The starting design was a 77-residue minibinder modelled against an SMI1/KNR4 family protein from Eubacteriales, with two helices lying against a largely helical face of the target.

Target sequence: MNKEVLEQAQNLIMRVSMLDTKNIGRVATLDEIKSLQKDLDNRVPAWYIELISTIPLINLEFGFQEFEPEEGFDGISYLTWAEPDTIKEECIDAVPGCAVFDKGYICIASCSHSSGDPFFISIDEGYNPPVYRMDHNYGEDTEDILMMGKYKIAESLSNLFKNAFIE

Starting binder: PPASREELAALQEAAMEEALRVVEASQKLVAASGSNSPYGGMTKEEQDQLFEIDMRLAELFDAIEDGDVEKLRELLQ

The two are predicted to dock like this:
């Protein structure tokens, strides 16, 4: 696993542990990981399996600065880290994920608020990849989604964890 | 010795199975200690066991990701 991803994920969990929290994560189980890789044809990278099996991120909710703050609007959006069943559903059964799965995109989280937009990484962008939100209402065409419905929300996975807001 | 593409894939699959069994062992050790923190409730012996488990996990996952045939053969002996 990338050293900075590990450090910032551990730091995030430490910050969560300092709060009186019902917002706690869990690790993926052995059975969940086996079922996930079977359904996704072993497309989930080993470093990501390491991350979700050793760091209790699953079902953790945190905020990130998606938009510039304005009067009356803080610009903070919230995500929930995807459990294996959510990853499978978003990559296989749901738009936009099923339309971009063959292009190397794996769901890692979903929006906690009303939109329900899923969040993705590309397995082709290294061990500390950018994080993208994809518009679940944009359409079903792979090229249209990737060109017009994909939004980078963090330059890297470690940056997402580092800048996370915990309440 | 060099490995075929098929041999490498088989080693990576076996190493992933071993890695996931080691993860389960780590989770059971933490649960048996009754601790929710890195330091609370664990004996020195339990802490040393967890450290060795974490080192083995790091080696297994790194070897899988790197496709390191010699390391995979070593770890699976």
């Amino acid at each position: 696993m990338n050293k900075e991803v590990l450090e910032q994920a551990q730091n995030l969990i430490m910050r969560v542990s300092m709060l009186d929290t019902k917002n706690i994560g869990r690790v993926a189980t052995l059975d969940e990981i086996k079922s996930l890789q079977k359904d996704l044809d072993n497309r989930v990278p080993a470093w990501y399996i390491e991350l979700i099996s050793t760091i209790p991120l699953i079902n953790l909710e945190f905020g990130f600065q998606e938009f510039e703050p304005e009067e009356g609007f803080d610009g903070i959006s919230y995500l929930t880290w995807a459990e294996p069943d959510t990853i499978k559903e978003e990559c296989i059964d749901a738009v936009p994920g099923c339309a971009v799965f063959d292009k190397g995109y794996i769901c890692i989280a979903s929006c906690s608020h009303s939109s329900g937009d899923p969040f993705f990484i590309s397995i082709d962008e290294g061990y500390n990849p950018p994080v993208y939100r994809m518009d679940h209402n944009y359409g079903e065409d792979t090229e249209d989604i990737l060109m017009m419905g994909k939004y980078k929300i963090a330059e890297s996975l470690s940056n997402l964890f580092k800048n996370a807001f915990i309440e | 010795p060099p490995a075929s593409r098929e041999e490498l894939a088989a080693l990576q699959e076996a190493a992933m199975e071993e890695a996931l069994r080691v993860v389960e062992a780590s989770q059971k050790l933490v649960a048996a200690s009754g601790s929710n923190s890195p330091y609370g409730g664990m004996t020195k012996e339990e802490q040393d066991q967890l450290f060795e488990i974490d080192m083995r996990l790091a080696e297994l996952f790194d070897a899988i990701e790197d496709g390191d045939v010699e390391k995979l053969r070593e770890l699976l002996q």

On the binder's first helix, Met16, Leu20 and Val23 rested on a mostly nonpolar patch, and Glu17 formed a salt bridge with target Lys34. From the second helix, Phe61 and Ile64 met target Ala46, while Asp62 and Glu65 hydrogen-bonded to the target's backbone. All structures and outcomes here are predictions, with no measured affinity behind them.

## Round 1: Leu20 to Ala

Leu20, on the first helix, lay against target Leu30 and Ile33. Shortening it to Ala was predicted to be deleterious. The variant had no reliable placement on the target, probably because a methyl group cannot cover the greasy surface that leucine reached.

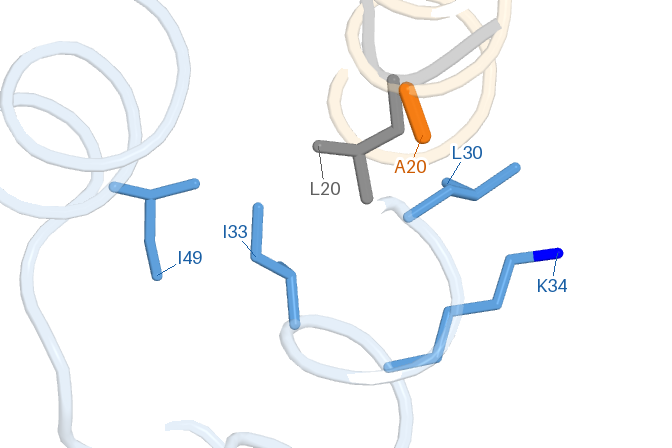
Leu20 to Ala, overlaid on the earlier pose near target Leu30, Ile33 and Lys34, with the old side chain gray, the new one orange and target residues blue. Only one of the repeated predictions is pictured each time, with dashes for its possible hydrogen bonds; the discussion ignores those that don't recur across predictions.

## Round 2: Phe61 to Met

Phe61, on the second helix, covered target Ala46, Ile49 and Glu50. The Met variant outperformed the start in silico and became the working design.

Met61 kept the same partners, but the first helix's contacts changed: Leu20 traded target Ile33 for Lys34, Glu24 met Leu30, and Gln27 hydrogen-bonded to the backbone of Ala28. A flexible side chain may let the helices settle more comfortably than a rigid ring does.

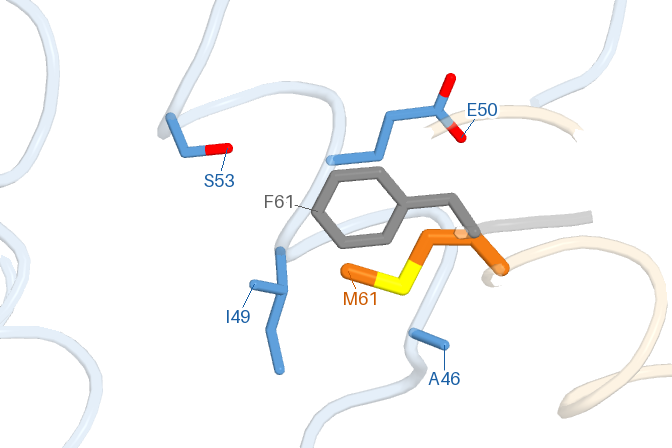
Phe61 to Met beside target Ala46, Ile49, Glu50 and Ser53.

## Round 3: Met16 to Phe

Met16, on the first helix, touched target Ala46 and Ile49. Placing Phe there was predicted to be strongly deleterious. No convincing pose emerged, suggesting that this spot accommodates a slender chain more readily than a broad aromatic ring.

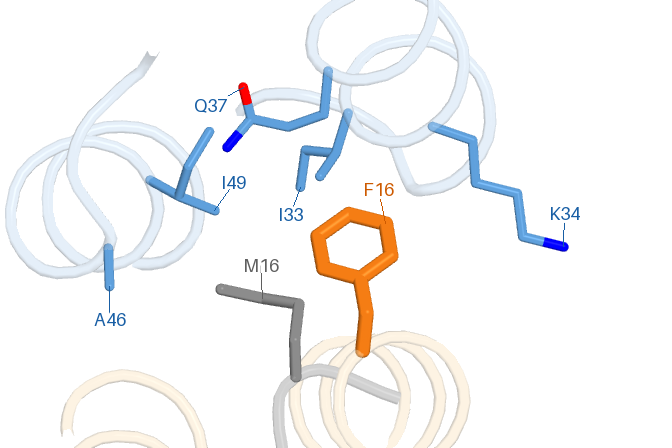
Met16 to Phe near target Ile33, Ala46 and Ile49.

## Round 4: Ser37 to Ile

Ser37, in the binder's loop, only grazed target Ile13. The mutation to Ile was predicted to be beneficial and joined Met61 in the working design. Ile37 nestled against target Ile13 and Ser17, likely burying nonpolar surface that the small, polar serine had left exposed.

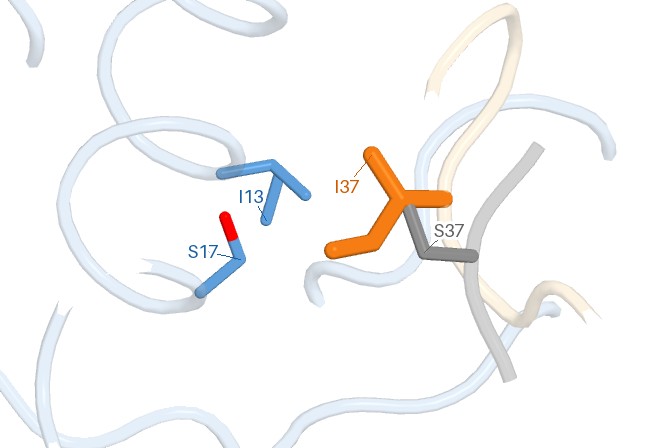
Ser37 to Ile with target Ile13 and Ser17.

## Round 5: Val23 to Asn

Val23 sat on the first helix against target Leu30 and Ser53. With Asn in its place, the binder underperformed badly in silico and could not be positioned with confidence. A polar amide is costly to bury without hydrogen-bond partners, which may explain the loss.

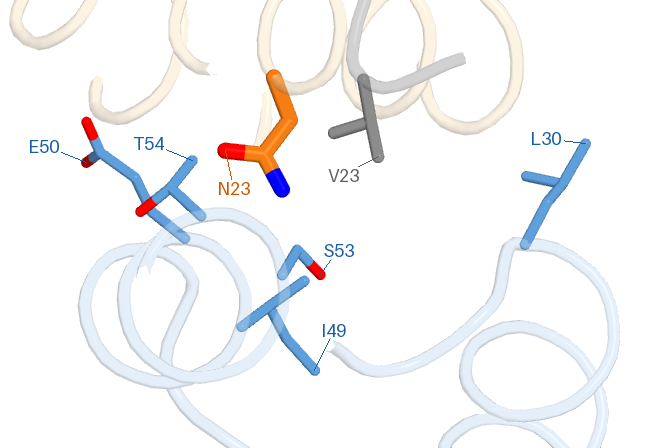
Val23 to Asn near target Leu30, Ile49 and Ser53.

## Round 6: Glu24 to Pro

Glu24, also on the first helix, leaned on target Leu30. Proline here was predicted to be highly deleterious, leaving the pose uncertain. It lacks the backbone NH that a helix needs and may have distorted this contact-rich stretch.

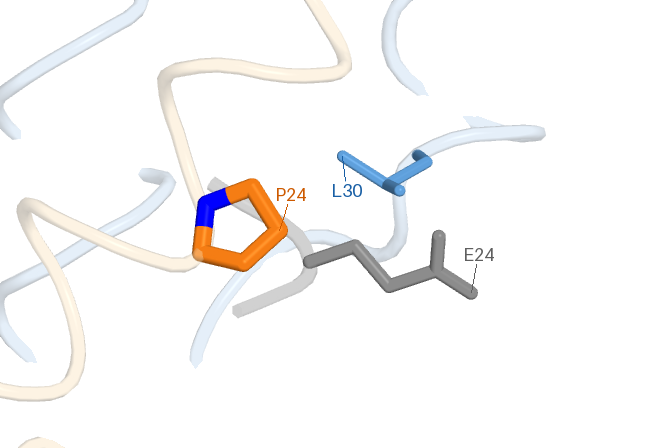
Glu24 to Pro beside target Leu30.

## Round 7: Glu65 to Val

From the second helix, Glu65 touched target Pro45, Trp47 and Tyr127 and hydrogen-bonded to the backbone of Ala46. The Val variant underperformed the working design in silico. The binder adopted a different pose, with Val65 against target Asn42. Valine's side chain is short and cannot hydrogen-bond, so an anchor was probably lost.

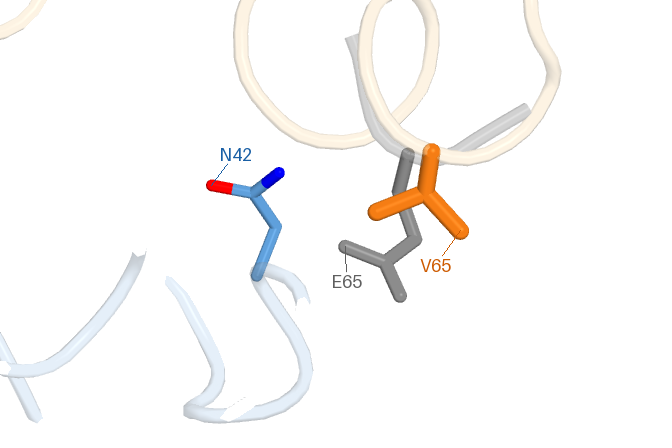
Glu65 to Val near target Asn42, with the old binder overlaid on the new pose.

## Round 8: Ala58 to Glu

Ala58, on the second helix, made only glancing contact with target Glu50. Mutating it to Glu was predicted to be strongly deleterious. Glu58 merely brushed target Met1 and Glu50, so the contacts reveal little, though repulsion from Glu50 is plausible with binder Asp62 already close to it.

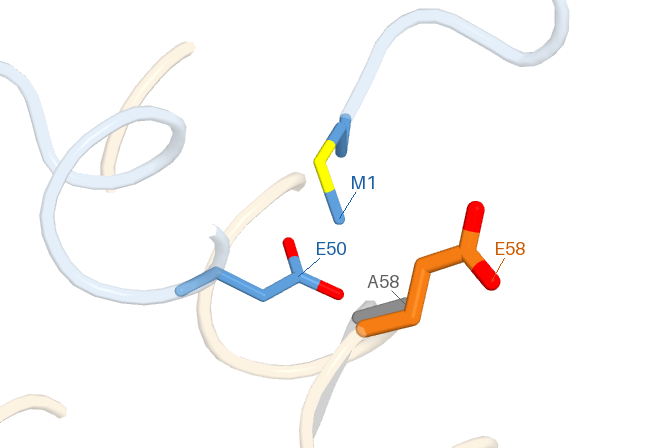
Ala58 to Glu with target Met1 and Glu50.

## Round 9: Val23 to Ala

Val23, the contact for target Leu30 and Ser53, was next trimmed to Ala. This variant underperformed by a wide margin in silico and had no dependable pose. Alanine is nonpolar and favors helices, so polarity alone cannot explain both results here. Valine's branched bulk seems to matter.

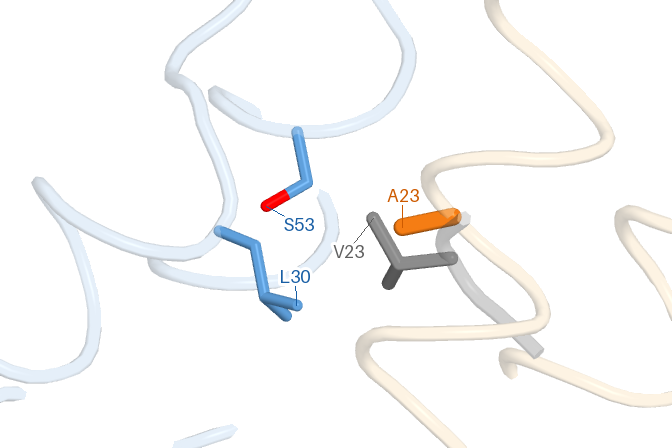
Val23 to Ala beside target Leu30 and Ser53.

## Round 10: Asp66 to Ser

Asp66, on the second helix, hydrogen-bonded to target Tyr127. The prediction for Ser was severely deleterious.

Ser66 made no lasting contact. Binder Asp62 also lost its bond to the backbone of target Met1 and its proximity to Glu50, while Glu65 left Pro45. The bond to Tyr127 may hold this whole end of the helix in place.

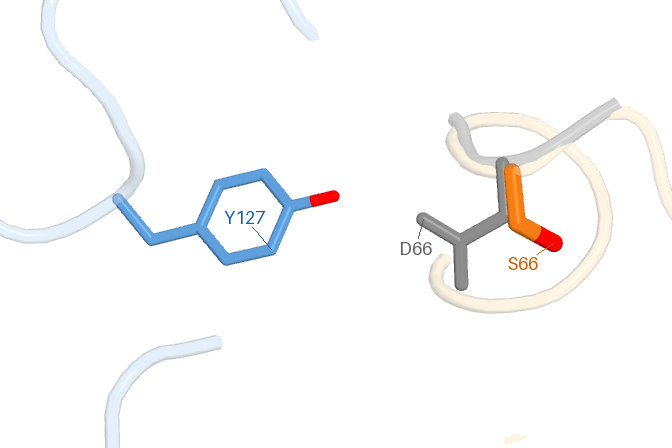
Asp66 to Ser near target Tyr127.

## Round 11: Val23 to Ser

Serine was then tried in place of Val23, against target Leu30 and Ser53. It underperformed heavily in silico, with no trustworthy placement of the binder. Together, the Asn, Ala and Ser results suggest that this site needs a side chain both nonpolar and large enough to fill it.

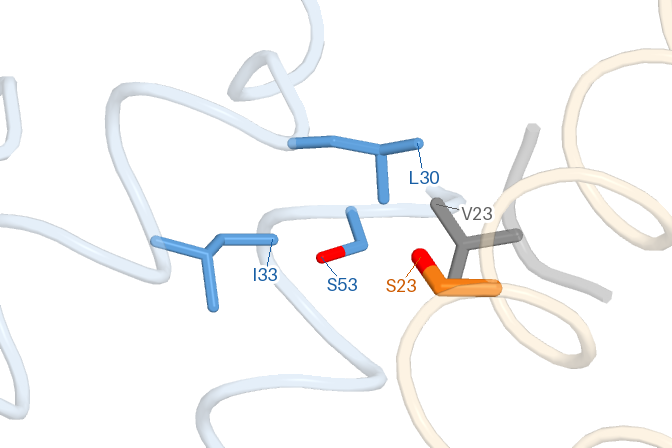
Val23 to Ser near target Leu30, Ile33 and Ser53.

## Round 12: Ile64 to Leu

Ile64, on the second helix, rested on target Ala46. Exchanging it for its isomer Leu was predicted to be highly deleterious, and the pose became uncertain. The two are alike in size and greasiness, which points to shape, although the contacts do not explain so large an effect.

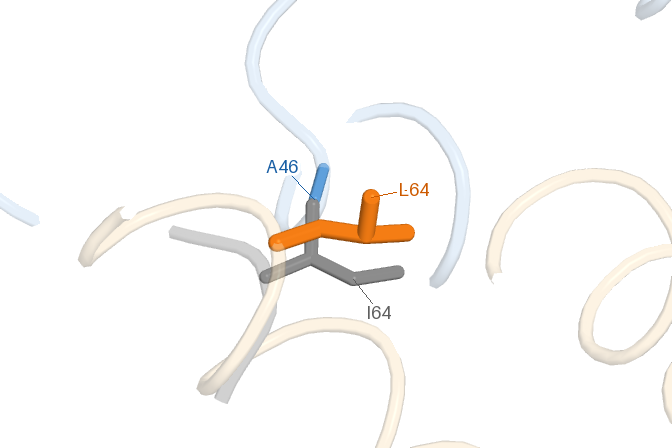
Ile64 to Leu beside target Ala46.

## Round 13: Glu24 to Phe

Glu24, which lay on target Leu30, was replaced with Phe. The variant underperformed in silico, though less severely than the proline version. Phe24 still touched Leu30, but in a different binder pose. A bulky ring may not fit the original arrangement, even next to a nonpolar partner.

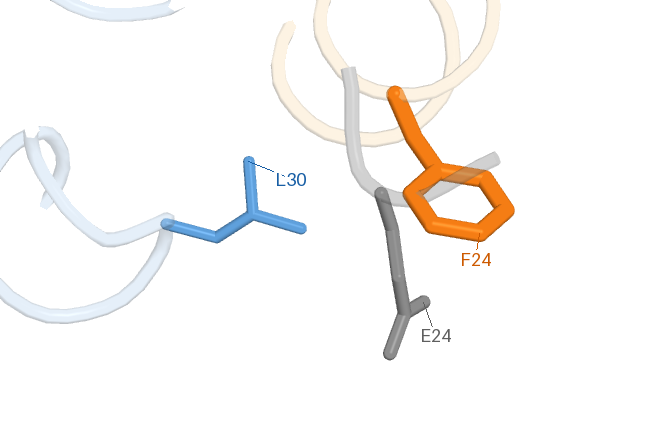
Glu24 to Phe with target Leu30.

## Round 14: Ile64 to Tyr

Ile64, against target Ala46, was enlarged to Tyr. This mutation was predicted to be strongly deleterious and gave no credible pose. Taken with the Leu result, it suggests a snug site suited to isoleucine's particular branching.

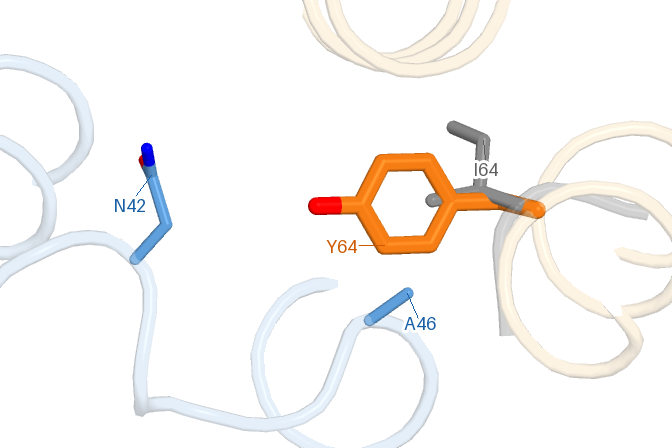
Ile64 to Tyr, overlaid on the earlier pose near target Asn42 and Ala46.

## Round 15: Ser26 to His

Ser26, on the first helix, had no consistent contact with the target. With His there, the binder greatly outperformed the working design in silico, and the mutation was kept.

His26 lay against target Thr54 and hydrogen-bonded to its backbone. In the loop, the backbone of binder Pro38 gained a hydrogen bond to target Gln10. Histidine probably spans a gap that serine could not, supplying both a ring for packing and a polar nitrogen.

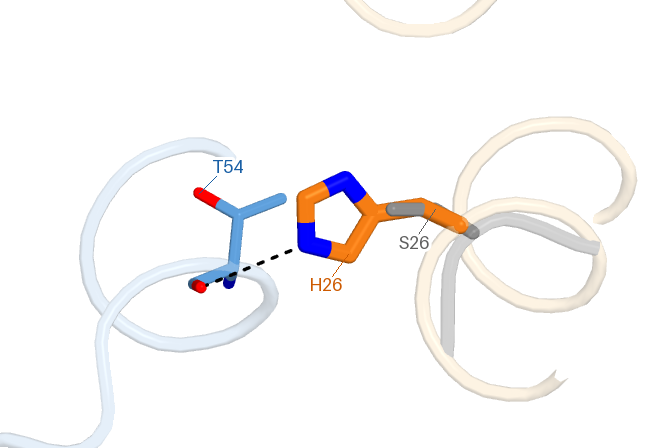
Ser26 to His beside target Thr54.

## Round 16: Asn36 to Gly

Asn36, in the loop, just skimmed target Pro56. The mutation to Gly was predicted to be neutral and was not carried forward. Gly36 lightly brushed target Ile24 and Pro56, and binder Ile37 lost contact with Ser17. The asparagine side chain apparently contributed little.

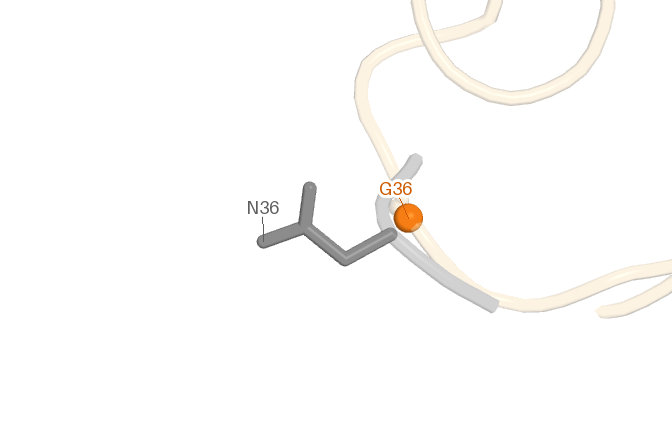
Asn36 to Gly, with no target residue close enough to be drawn.

## What the predictions favor

The best design came from round 15 and combined Phe61 to Met, Ser37 to Ile and Ser26 to His. It far outperformed the start in silico, with a confidently predicted interface.

Final binder: PPASREELAALQEAAMEEALRVVEAHQKLVAASGSNIPYGGMTKEEQDQLFEIDMRLAELMDAIEDGDVEKLRELLQ

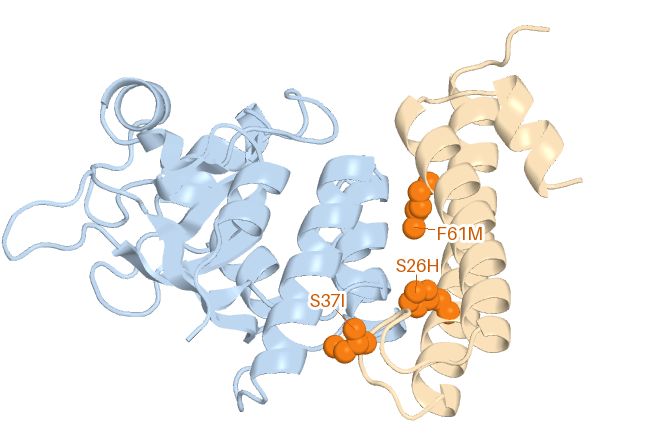
The final complex, with the target pale blue, the binder pale orange and side chains that differ from the start shown as orange spheres.

Against this target, the predictions favor a closely fitted core of nonpolar, nonaromatic side chains. On the binder, that means Leu20 and Val23 around target Leu30, and Met16, Met61 and Ile64 around target Ala46. Ile37 extends the packing from the loop to target Ile13 and Ser17.

Around that core, they favor polar side chains that reach a specific partner: binder His26 to the backbone of target Thr54, Glu65 to the backbone of Ala46, and Asp66 to Tyr127. Binder Gln27 and Asp62 add further bonds to the target's backbone, though neither was mutated.

The changes to avoid, by these predictions, are shrinking binder positions 20 or 23, making 23 polar, reshaping Ile64, and shortening away the hydrogen bonds at 65 or 66. Aromatic rings at 16, 24 and 64 were also disfavored, as were proline at 24 and an acid at 58, next to target Glu50.